# Fitting a nanobody to 6-phosphogluconate dehydrogenase

The surface this nanobody covers is made largely of loops and the helices beside them. It mixes glycine-rich turns and exposed backbone with hydrophobic side chains and several charged ones. It belongs to the NAD(+)-dependent, decarboxylating 6-phosphogluconate dehydrogenase (gndA) of Haloferax volcanii.

Target sequence: MQLGVIGLGRMGRIVVDRVLDAGHEVVAFDLSAEAVAAAADAGAEPADSVADLVDRLGDDKRIWLMVPAGDAVDATLDDLDPHLDGDDVVVDGGNSHFEESVRRAEACSAAYLDCGTSGGPAGAELGFSLMVGGPQWAYDELTPVFDAVATGPDGHGHMGDSGSGHYVKMVHNGVEYALMQAYGEGFELLAEGRYDLDLESVAKTWNNGAVIRSWLLELCEEAFREEGSDLGDVDDHVAGGSTGTWTVQEALEQEVPVPLIYQSLAERFGSRADDRFSRRLANRLRYGFGRHEVARKDD

Starting nanobody, 127 residues: QVQLVETGGGLVQPGGSLRLSCTASGFTFSKYAMNWVRQAPGKGLEWLSAISWSGGSTYYADSVKGRFTISRDNAKNTLYLQMNSLQPDDTAVYFCARTTYKENPETGYSYYSFDSWGQGTQVTVSS

The predicted pose of the binder on its target:
Amino acid sequence: MQLGVIGLGRMGRIVVDRVLDAGHEVVAFDLSAEAVAAAADAGAEPADSVADLVDRLGDDKRIWLMVPAGDAVDATLDDLDPHLDGDDVVVDGGNSHFEESVRRAEACSAAYLDCGTSGGPAGAELGFSLMVGGPQWAYDELTPVFDAVATGPDGHGHMGDSGSGHYVKMVHNGVEYALMQAYGEGFELLAEGRYDLDLESVAKTWNNGAVIRSWLLELCEEAFREEGSDLGDVDDHVAGGSTGTWTVQEALEQEVPVPLIYQSLAERFGSRADDRFSRRLANRLRYGFGRHEVARKDD
Amino acid sequence: QVQLVETGGGLVQPGGSLRLSCTASGFTFSKYAMNWVRQAPGKGLEWLSAISWSGGSTYYADSVKGRFTISRDNAKNTLYLQMNSLQPDDTAVYFCARTTYKENPETGYSYYSFDSWGQGTQVTVSS
């Protein structure tokens, strides 16, 4: 089928390349001329603008958005909407908050699919896991495209109504944070514990039959292989956290307890601070009631 | 050695118009999306408008939609902002900025950033 792709950053290019490799046609546009030229070299039909992209597409337009989350999505939809009707389908493959996806689905003249996309840059080789929300008929129409972009026929699914795709993806990321923290704590205990262990070997052994096997554990094995069991040069500062924050906020609003996800987010925040006011006060209080010696920064 | 130089600012009465220019050098202007951004006194940066490399797609913040028009002349390496129906709260320093992509290393998703800025030009709308 013919697919329009708007947004040709790293993830958008993976979509283009996989759809082309499956034998579909792509019309591609981006704000950057270099990005458009690179997609054209891969076999996409270049477009000069959103209007030009739409003119090159036939009736019943199918358009995949891979633009940065936020105002860029709204601006792109505003540019598209005069050319769209109810037979057209727009897929938002970006990383938007699910409430924004609901709002956009209500406002869009076309059918709007919110597509949570997991796998990151590894999706180029392996394909993605796709969590899609919105109208069932629109999801069904795009199954050939989802088959191409996903890791396989089971690598995509219709989650439910509008917003459910980005919602499920958000919760997936919250779970991911908790799992990363749990593996990190386990390996730290092993690394600092009483035995001299080869952590690559431990991770490999666990990932071959143990109940905690996972892709994350495979990445642990790889990390120990490349960096050594002590992770030598790797810094302990952990960036990010926006989707984990969204997960916790939603859980609070729904009154669903998610203590492991919350704690993993807090550990990320704590990793960014060297001099914690809370610890300085706790240290000082030991003197105030127990007459313990107070450690000073110069000591 | 990327340089962006804004001109055309000044004092204007409410309801008036101004046209800002931004002259680019040190890079291939026609390959980049360009932006206008402003900073009002005592406030943070506010993105106003973007234009694609060809000039074929334009985008506007809600605060200026319908009043401001971005354009470019790739033969002259110049970006423009036509500002109509100016109000006192449009008083700010106006910057042009070149778009770049950055990636979130966790997700692989891109976000827009600005890797080069001009010095800015002052626009004052007197009440």
């Amino acid at each position: 089928m013919q697919l329009g792709v708007i947004g040709l950053g790293r993830m958008g290019r993976i979509v283009v390349d996989r759809v082309l490799d499956a034998g579909h046609e792509v019309v591609a546009f981006d704000l950057s001329a270099e990005a458009v030229a690179a997609a054209a070299d891969a076999g996409a039909e270049p477009a000069d603008s959103v209007a030009d992209l739409v003119d090159r597409l036939g009736d019943d337009k199918r358009i995949w958005l891979m633009v940065p989350a936020g105002d860029a999505v709204d601006a792109t939809l505003d540019d598209l909407d005069p050319h769209l009707d109810g037979d057209d389908v727009v897929v938002d493959g970006g990383n938007s908050h699910f409430e924004e996806s609901v709002r956009r689905a209500e406002a869009c003249s076309a059918a709007y699919l919110d597509c949570g996309t997991s796998g990151g840059p590894a999706g180029a080789e392996l394909g993605f896991s796709l969590m899609v929300g919105g109208p069932q008929w629109a999801y069904d129409e795009l199954t050939p495209v989802f088959d191409a972009v996903a890791t396989g026929p089971d690598g995509h699914g219709h989650m439910g109504d509008s917003g459910s795709g980005h919602y499920v993806k958000m919760v997936h990321n919250g779970v991911e944070y908790a799992l990363m923290q749990a593996y990190g704590e386990g390996f730290e205990l092993l690394a600092e514990g009483r035995y001299d262990l080869d952590l690559e070997s431990v991770a490999k052994t666990w990932n071959n039959g143990a109940v905690i096997r996972s892709w994350l554990l495979e990445l642990c094995e790889e990390a120990f292989r490349e960096e050594g069991s002590d992770l030598g040069d790797v810094d302990d500062h952990v960036a990010g956290g926006s989707t984990g924050t969204w997960t916790v906020q939603e859980a609070l609003e729904q009154e669903v307890p998610v203590p492991l996800i919350y704690q993993s987010l807090a550990e990320r925040f704590g990793s960014r601070a060297d001099d914690r006011f809370s610890r300085r006060l706790a240290n000082r209080l030991r003197y105030g009631f127990g007459r313990h010696e107070v450690a000073r920064k110069d000591d | 050695q990327v340089q962006l130089v804004e001109t055309g600012g000044g004092l204007v009465q409410p309801g008036g118009s101004l046209r800002l220019s931004c002259t680019a050098s040190g890079f291939t202007f026609s390959k980049y999306a360009m932006n206008w951004v402003r900073q009002a006194p005592g406030k943070g940066l506010e993105w106003l408008s973007a234009i694609s490399w060809s000039g074929g797609s334009t985008y506007y913040a809600d605060s200026v939609k319908g009043r401001f028009t971005i354009s470019r002349d790739n033969a002259k390496n110049t970006l423009y902002l036509q500002m109509n129906s100016l109000q006192p709260d449009d008083t700010a320093v106006y910057f042009c900025a070149r778009t770049t992509y950055k990636e979130n290393p966790e997700t692989g998703y891109s976000y827009y950033s600005f890797d080069s800025w001009g010095q800015g030009t002052q626009v004052t709308v007197s009440s």

The structures and binding effects here are all computed best guesses, and none has been measured. Residues are numbered sequentially along each chain, with no antibody numbering scheme.

At the start, the nanobody's CDR1 and CDR2 loops cover the target stretch from F29 to A33, and CDR2 also reaches target D48, V50 and D79. In CDR3, E103 pairs with target R10, Y109 settles against target M11 and M66, and Y112 lies over target L31, P68 and A72. Each mutant is built on, and compared with, the best design so far, called the working design.

## 1. Y109->W/Y111->T/S116->Y

Given Y109->W/Y111->T/S116->Y, all in CDR3, the model expects essentially unaltered binding.

Binder Y109 rests against target M11, M66, G94 and N95 and hydrogen bonds to the backbone of G93. Tryptophan fills much the same site and reaches target T117, but gives up N95 and the hydrogen bond, perhaps an even trade. Binder position 111 only grazes target P68 either way, and 116 has no lasting contact. The starting sequence remains the working design.

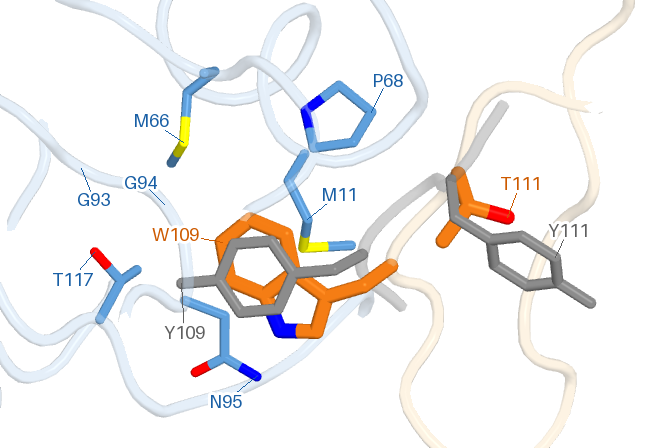
Y109->W and Y111->T, with old side chains in gray, new ones in orange, and target residues including M11, M66, P68 and G93 in blue. Only one of the repeated predictions is pictured each time, with dashes for its possible hydrogen bonds; some don't hold up in repeat predictions, and the text doesn't count them.

## 2. S52->W/S57->M/T107->K

S52->W/S57->M/T107->K, placed in the working design, shifts predicted binding sharply for the worse.

Both CDR2 serines sit against target F29, and S57 hydrogen bonds to target D79 and the backbone of V50. In CDR3, T107 skims target M11, G120 and P121. The mutant cannot be placed reliably on the target, so there are no new contacts to read. Larger side chains may crowd the interface, but no single mutation can be blamed, and none is kept.

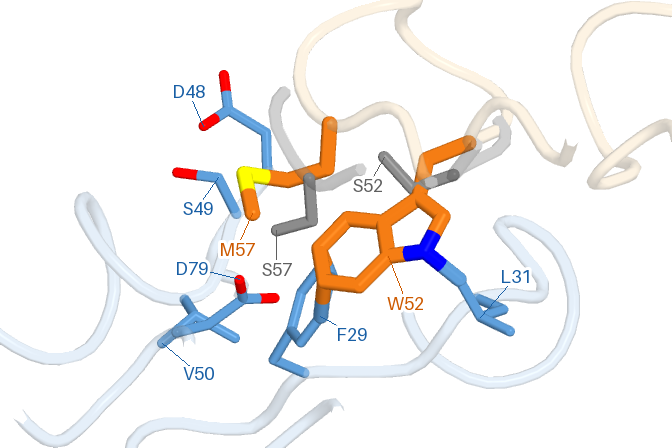
S52->W and S57->M with target F29, L31, D48, V50 and D79.

## 3. K31->F/E106->W/Y112->M

Against the working design, K31->F/E106->W/Y112->M is predicted to make a poorer binder.

In CDR1, F31 keeps the backbone hydrogen bond to target A33 but loses the lysine's packing there. In CDR3, W106 exchanges a salt bridge with target R268 for contacts with E176, L216 and L219. Binder M112 only brushes target P68 and A72, where the tyrosine ring covered both along with L31. Polar links to target D78 and D79 also disappear. The losses plausibly outweigh the gains, and the mutations are dropped.

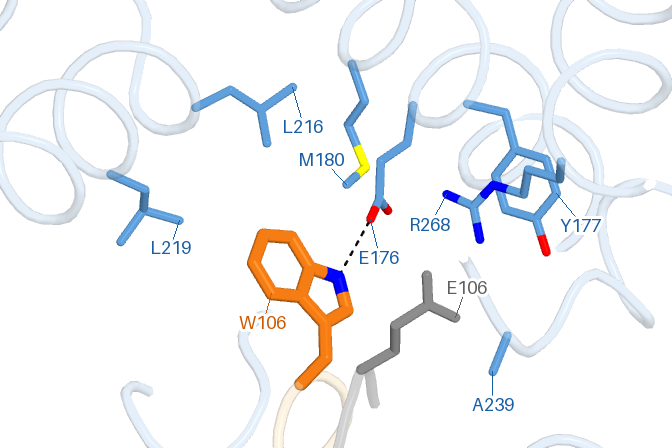
E106->W with target E176, L216, L219 and R268.

## 4. A50->R/E106->Y/Y111->T

With A50->R/E106->Y/Y111->T, the model expects binding to stay about the same.

Binder A50, in CDR2, has no regular partner, and arginine there only just reaches target L31. Binder Y106 replaces the salt bridge to target R268 with a hydrogen bond to E176, while binder T111 stays at the edge of target P68. Swapping one polar contact for another seems to gain little, and the working design stands.

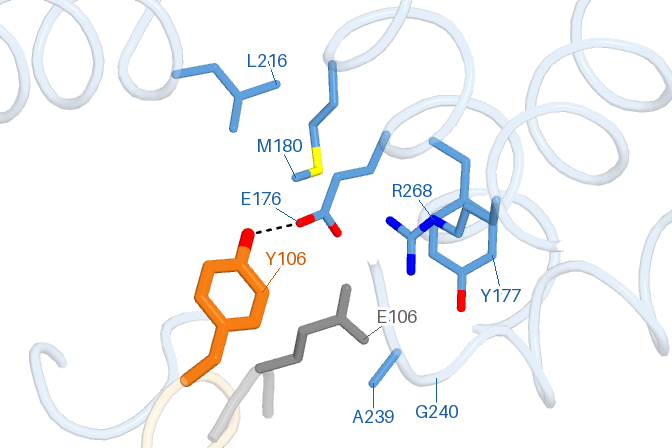
E106->Y with target E176, Y177, M180 and R268.

## 5. A50->L/E106->F/Y111->T

Introducing A50->L/E106->F/Y111->T shifts predicted binding favorably.

Binder L50 now packs against target L31, which alanine did not reach, although binder Y59 loses its own contact with that leucine. Binder F106 gives up the salt bridge to target R268 and merely skims G120 and P121. The bridge from framework K65 to target D78 goes too, and binder T111 still grazes target P68.

The previous mutant also had T111, so the difference between them lies at 50 or 106. Hydrophobic contact between the leucines is the likelier explanation. All three mutations enter the working design.

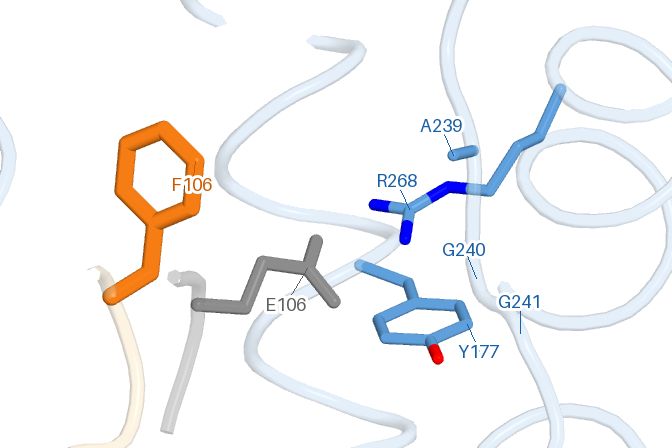
E106->F with target Y177, A239, G240 and R268.

## 6. L50->R/F106->E/T111->Y

Compared with the new working design, L50->R/F106->E/T111->Y is predicted to bind less well.

Binder positions 106 and 111 return to their starting residues and touch the target only lightly, before and after. The clearest change is at binder 50, where arginine loses the close fit against target L31. A charged side chain is probably a poor partner for that leucine, though this mutant does not isolate the effect. It is set aside.

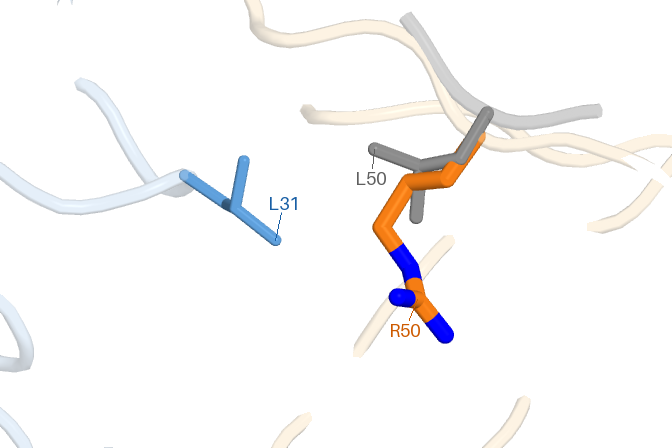
L50->R beside target L31.

## 7. F106->E/S110->V/S116->V

Given F106->E/S110->V/S116->V, the model expects improved binding.

In CDR3, S110 hardly reaches target P68, whereas valine rests its branched, nonpolar side chain against the proline. This is the most visible candidate for the gain, since binder 106 remains at the fringe of target G120 and P121 and binder 116 still has no stable contact. Glutamate at 106 has now appeared in both a poorer and a better mutant, suggesting that it decides little. All three mutations are carried forward.

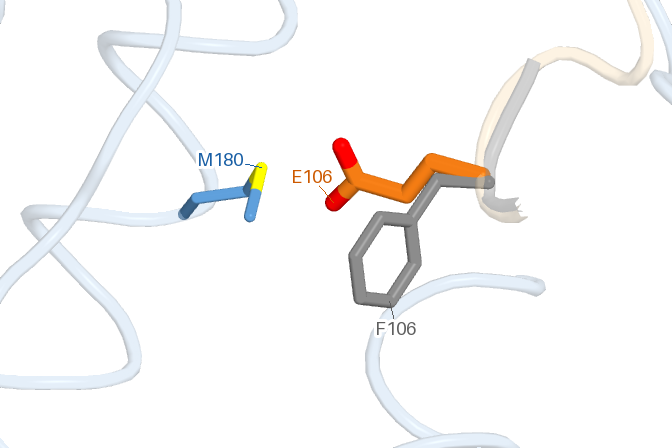
F106->E with target M180.

## 8. T58->K

T58->K, placed in the working design, leaves predicted binding about where it was.

Although its CDR2 neighbors S57 and Y59 engage the target, position 58 makes no lasting contact as threonine or as lysine. The added charge apparently finds no partner, and threonine stays.

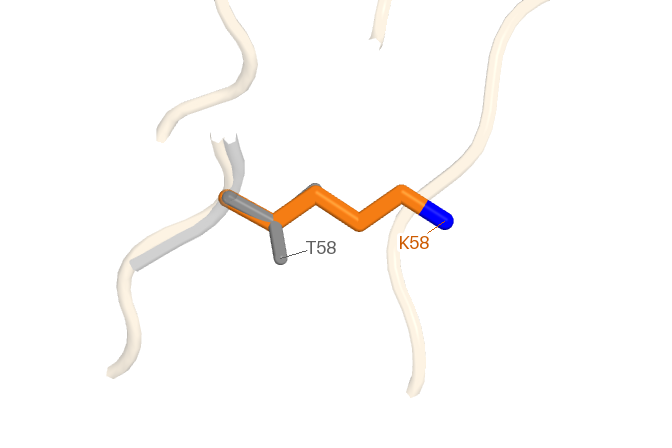
T58->K, with no target residue near enough to be drawn.

## 9. V110->M/S113->T

Against the working design, V110->M/S113->T is predicted to give a weaker binder.

Binder M110 lies against target G9 and gives up the valine's packing with target P68. A long, flexible, uncharged side chain may gain too little there to repay that loss. Position 113, also in CDR3, stays off the target, though an effect on loop shape cannot be excluded. Neither mutation is kept.

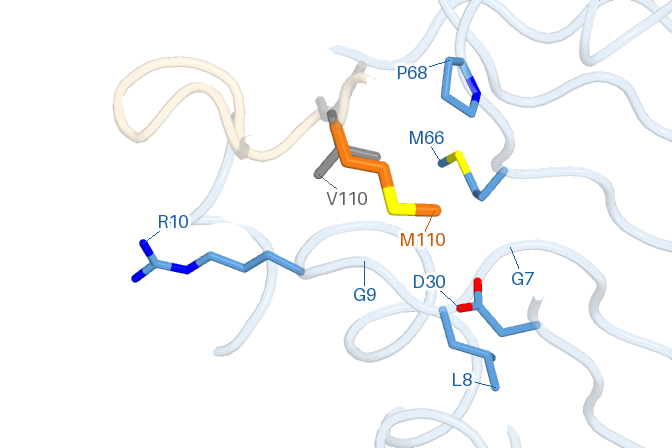
V110->M with target G9, R10, D30 and P68.

## 10. T107->Y/S113->T

With T107->Y/S113->T, the model expects greatly diminished binding.

Binder Y107 makes the same glancing contacts as threonine, plus a light touch on target E176. The larger change is at binder Y109, which loses target M11, M66 and its hydrogen bond to the G93 backbone. A bulky ring at 107 may push the loop out of position, although binder T113, still without a contact, could contribute. The working design is unchanged.

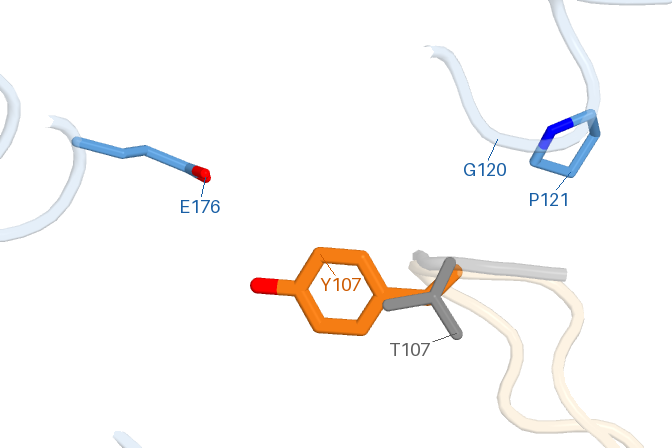
T107->Y with target G120, P121 and E176.

## 11. Y59->W/T99->L/Y101->F/V110->R/S113->T

Together, Y59->W/T99->L/Y101->F/V110->R/S113->T move predicted binding in a favorable direction.

Binder W59 keeps the tyrosine's contacts with target A75 and D79, adds a hydrogen bond to the A75 backbone, and reaches target L31. In CDR3, L99 also meets that leucine, where threonine had no steady contact. Binder F101 lacks the hydroxyl that bonded to target D30, but binder R110, leaving target P68 for G9, forms a salt bridge with that aspartate. Methionine at 110 also reached G9, but had no charge to offer.

Elsewhere, binder W53 gains target V36, binder L50 loses target L31, and binder S57 loses its bond to target D79. The credit cannot be divided among the five mutations, and all join the working design.

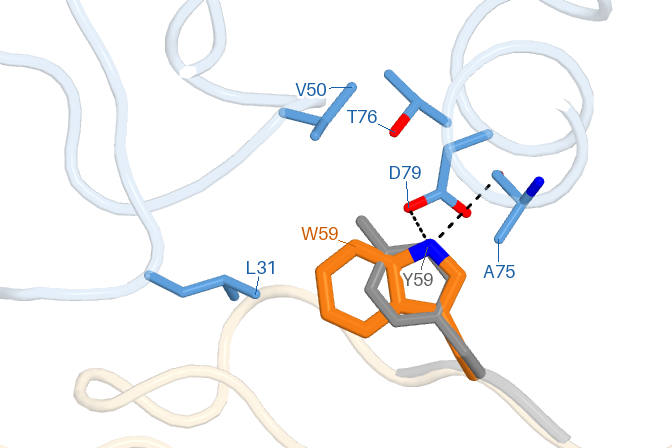
Y59->W with target L31, V50, A75, T76 and D79.

## 12. V116->Y

Relative to the working design, V116->Y is predicted to leave binding essentially unchanged.

Like serine and valine before it, tyrosine at this CDR3 position finds no consistent partner on the target, which presumably explains why the extra bulk matters so little. Valine stays.

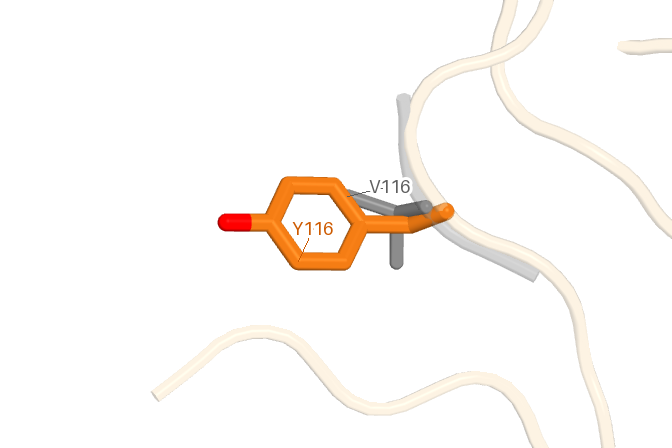
V116->Y, with no target residue close enough to show.

## 13. W59->Y/T111->I

Given W59->Y/T111->I, the model expects much the same binding.

Binder Y59 loses target L31 and the bond to the A75 backbone, and binder I111 drifts clear of target P68. Neighbors appear to compensate: binder L50 returns to target L31, binder S57 bonds to target D79 again, and binder F101 settles against target S32. Tryptophan at 59 therefore looks dispensable, but with no clear gain the working design keeps it, along with T111.

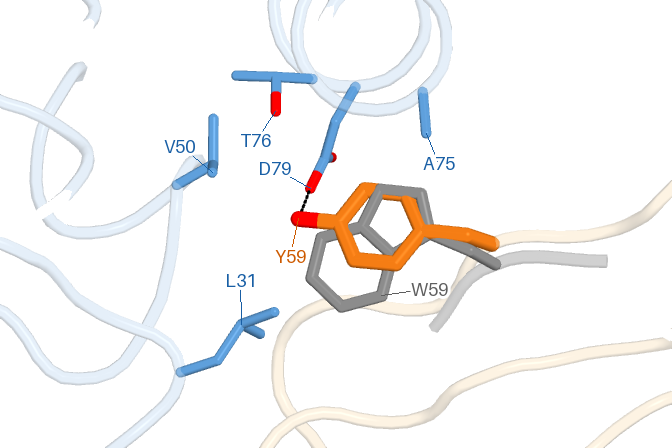
W59->Y with target L31, A75, T76 and D79.

## 14. A33->S/W59->Y

A33->S/W59->Y, placed in the working design, leaves computed binding roughly level.

In CDR1, S33 keeps the alanine's packing with target L31 and adds a hydrogen bond to its backbone. Binder Y59 sheds the same contacts as before, binder L50 and S57 again recover theirs, and binder W53 picks up target F29. The new hydrogen bond brings no evident net benefit, and neither mutation is adopted.

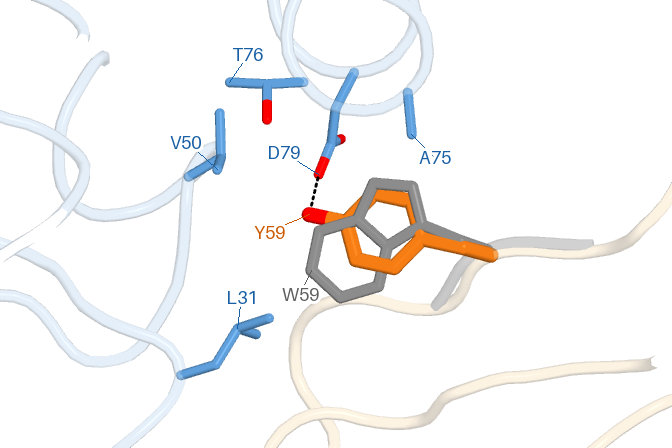
W59->Y among target L31, V50, A75 and D79.

## 15. S52->W

Against the working design, S52->W is predicted to make a far poorer binder.

Binder S52 lightly touches target F29, L31 and D48. Tryptophan presses against all of these plus D30 and S32, and hydrogen bonds to the D48 backbone. New links to target D78 form as well. However, binder W53 loses target S32 and its hydrogen bond to the D30 backbone, and binder K31 loses its packing with target A33.

The large ring probably gains its contacts by displacing well-seated neighbors, which may also help explain mutant 2. Serine stays.

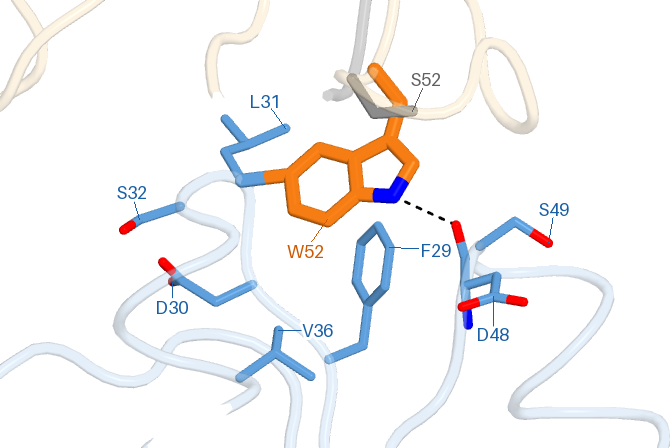
S52->W with target F29, D30, L31, S32 and D48.

## The resulting design and what the target wants

The best design overall is mutant 11, predicted to bind far better than the start and with a confidently modelled interface. It carries A50->L/Y59->W/T99->L/Y101->F/S110->R/Y111->T/S113->T/S116->V.

Final sequence: QVQLVETGGGLVQPGGSLRLSCTASGFTFSKYAMNWVRQAPGKGLEWLSLISWSGGSTWYADSVKGRFTISRDNAKNTLYLQMNSLQPDDTAVYFCARLTFKENPETGYRTYTFDVWGQGTQVTVSS

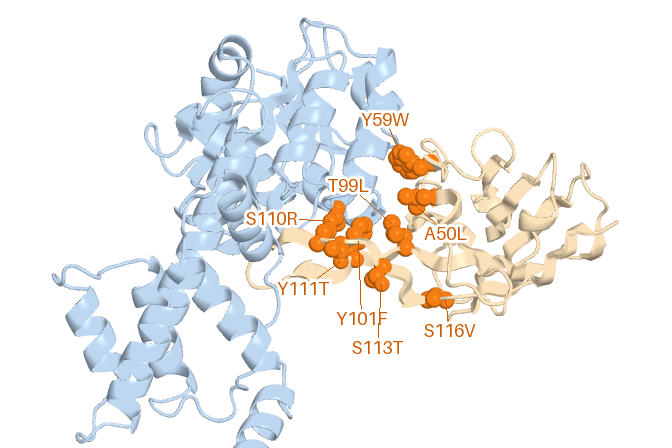
The final complex, with the target in pale blue, the binder in pale orange, and side chains that differ from the start as orange spheres.

The predictions favor a hydrophobic collar around target L31, formed by binder A33, W53, W59, L99 and Y112, with leucine nearby at 50. Either tryptophan or tyrosine serves at binder 59, where a ring that can hydrogen bond suits target A75 and D79. Binder Y109 fills the site by target M11 and M66, and tryptophan appears tolerated there.

Around that core, they favor matched charges, with binder E103 facing target R10 and binder R110 facing target D30. Binder K31, W53, S54, S57, W59 and Y109 add hydrogen bonds to the target's backbone. Binder positions 58, 106, 111 and 116 seem comparatively permissive.

The clearest thing to avoid is bulk at binder 52. Large residues at binder 107, and methionine at 57, 110 or 112, also accompany poorer predictions, though always alongside other mutations. The predictions favor keeping binder 52 and 107 small, probably because that leaves room for the neighboring W53 and Y109 to sit against the target.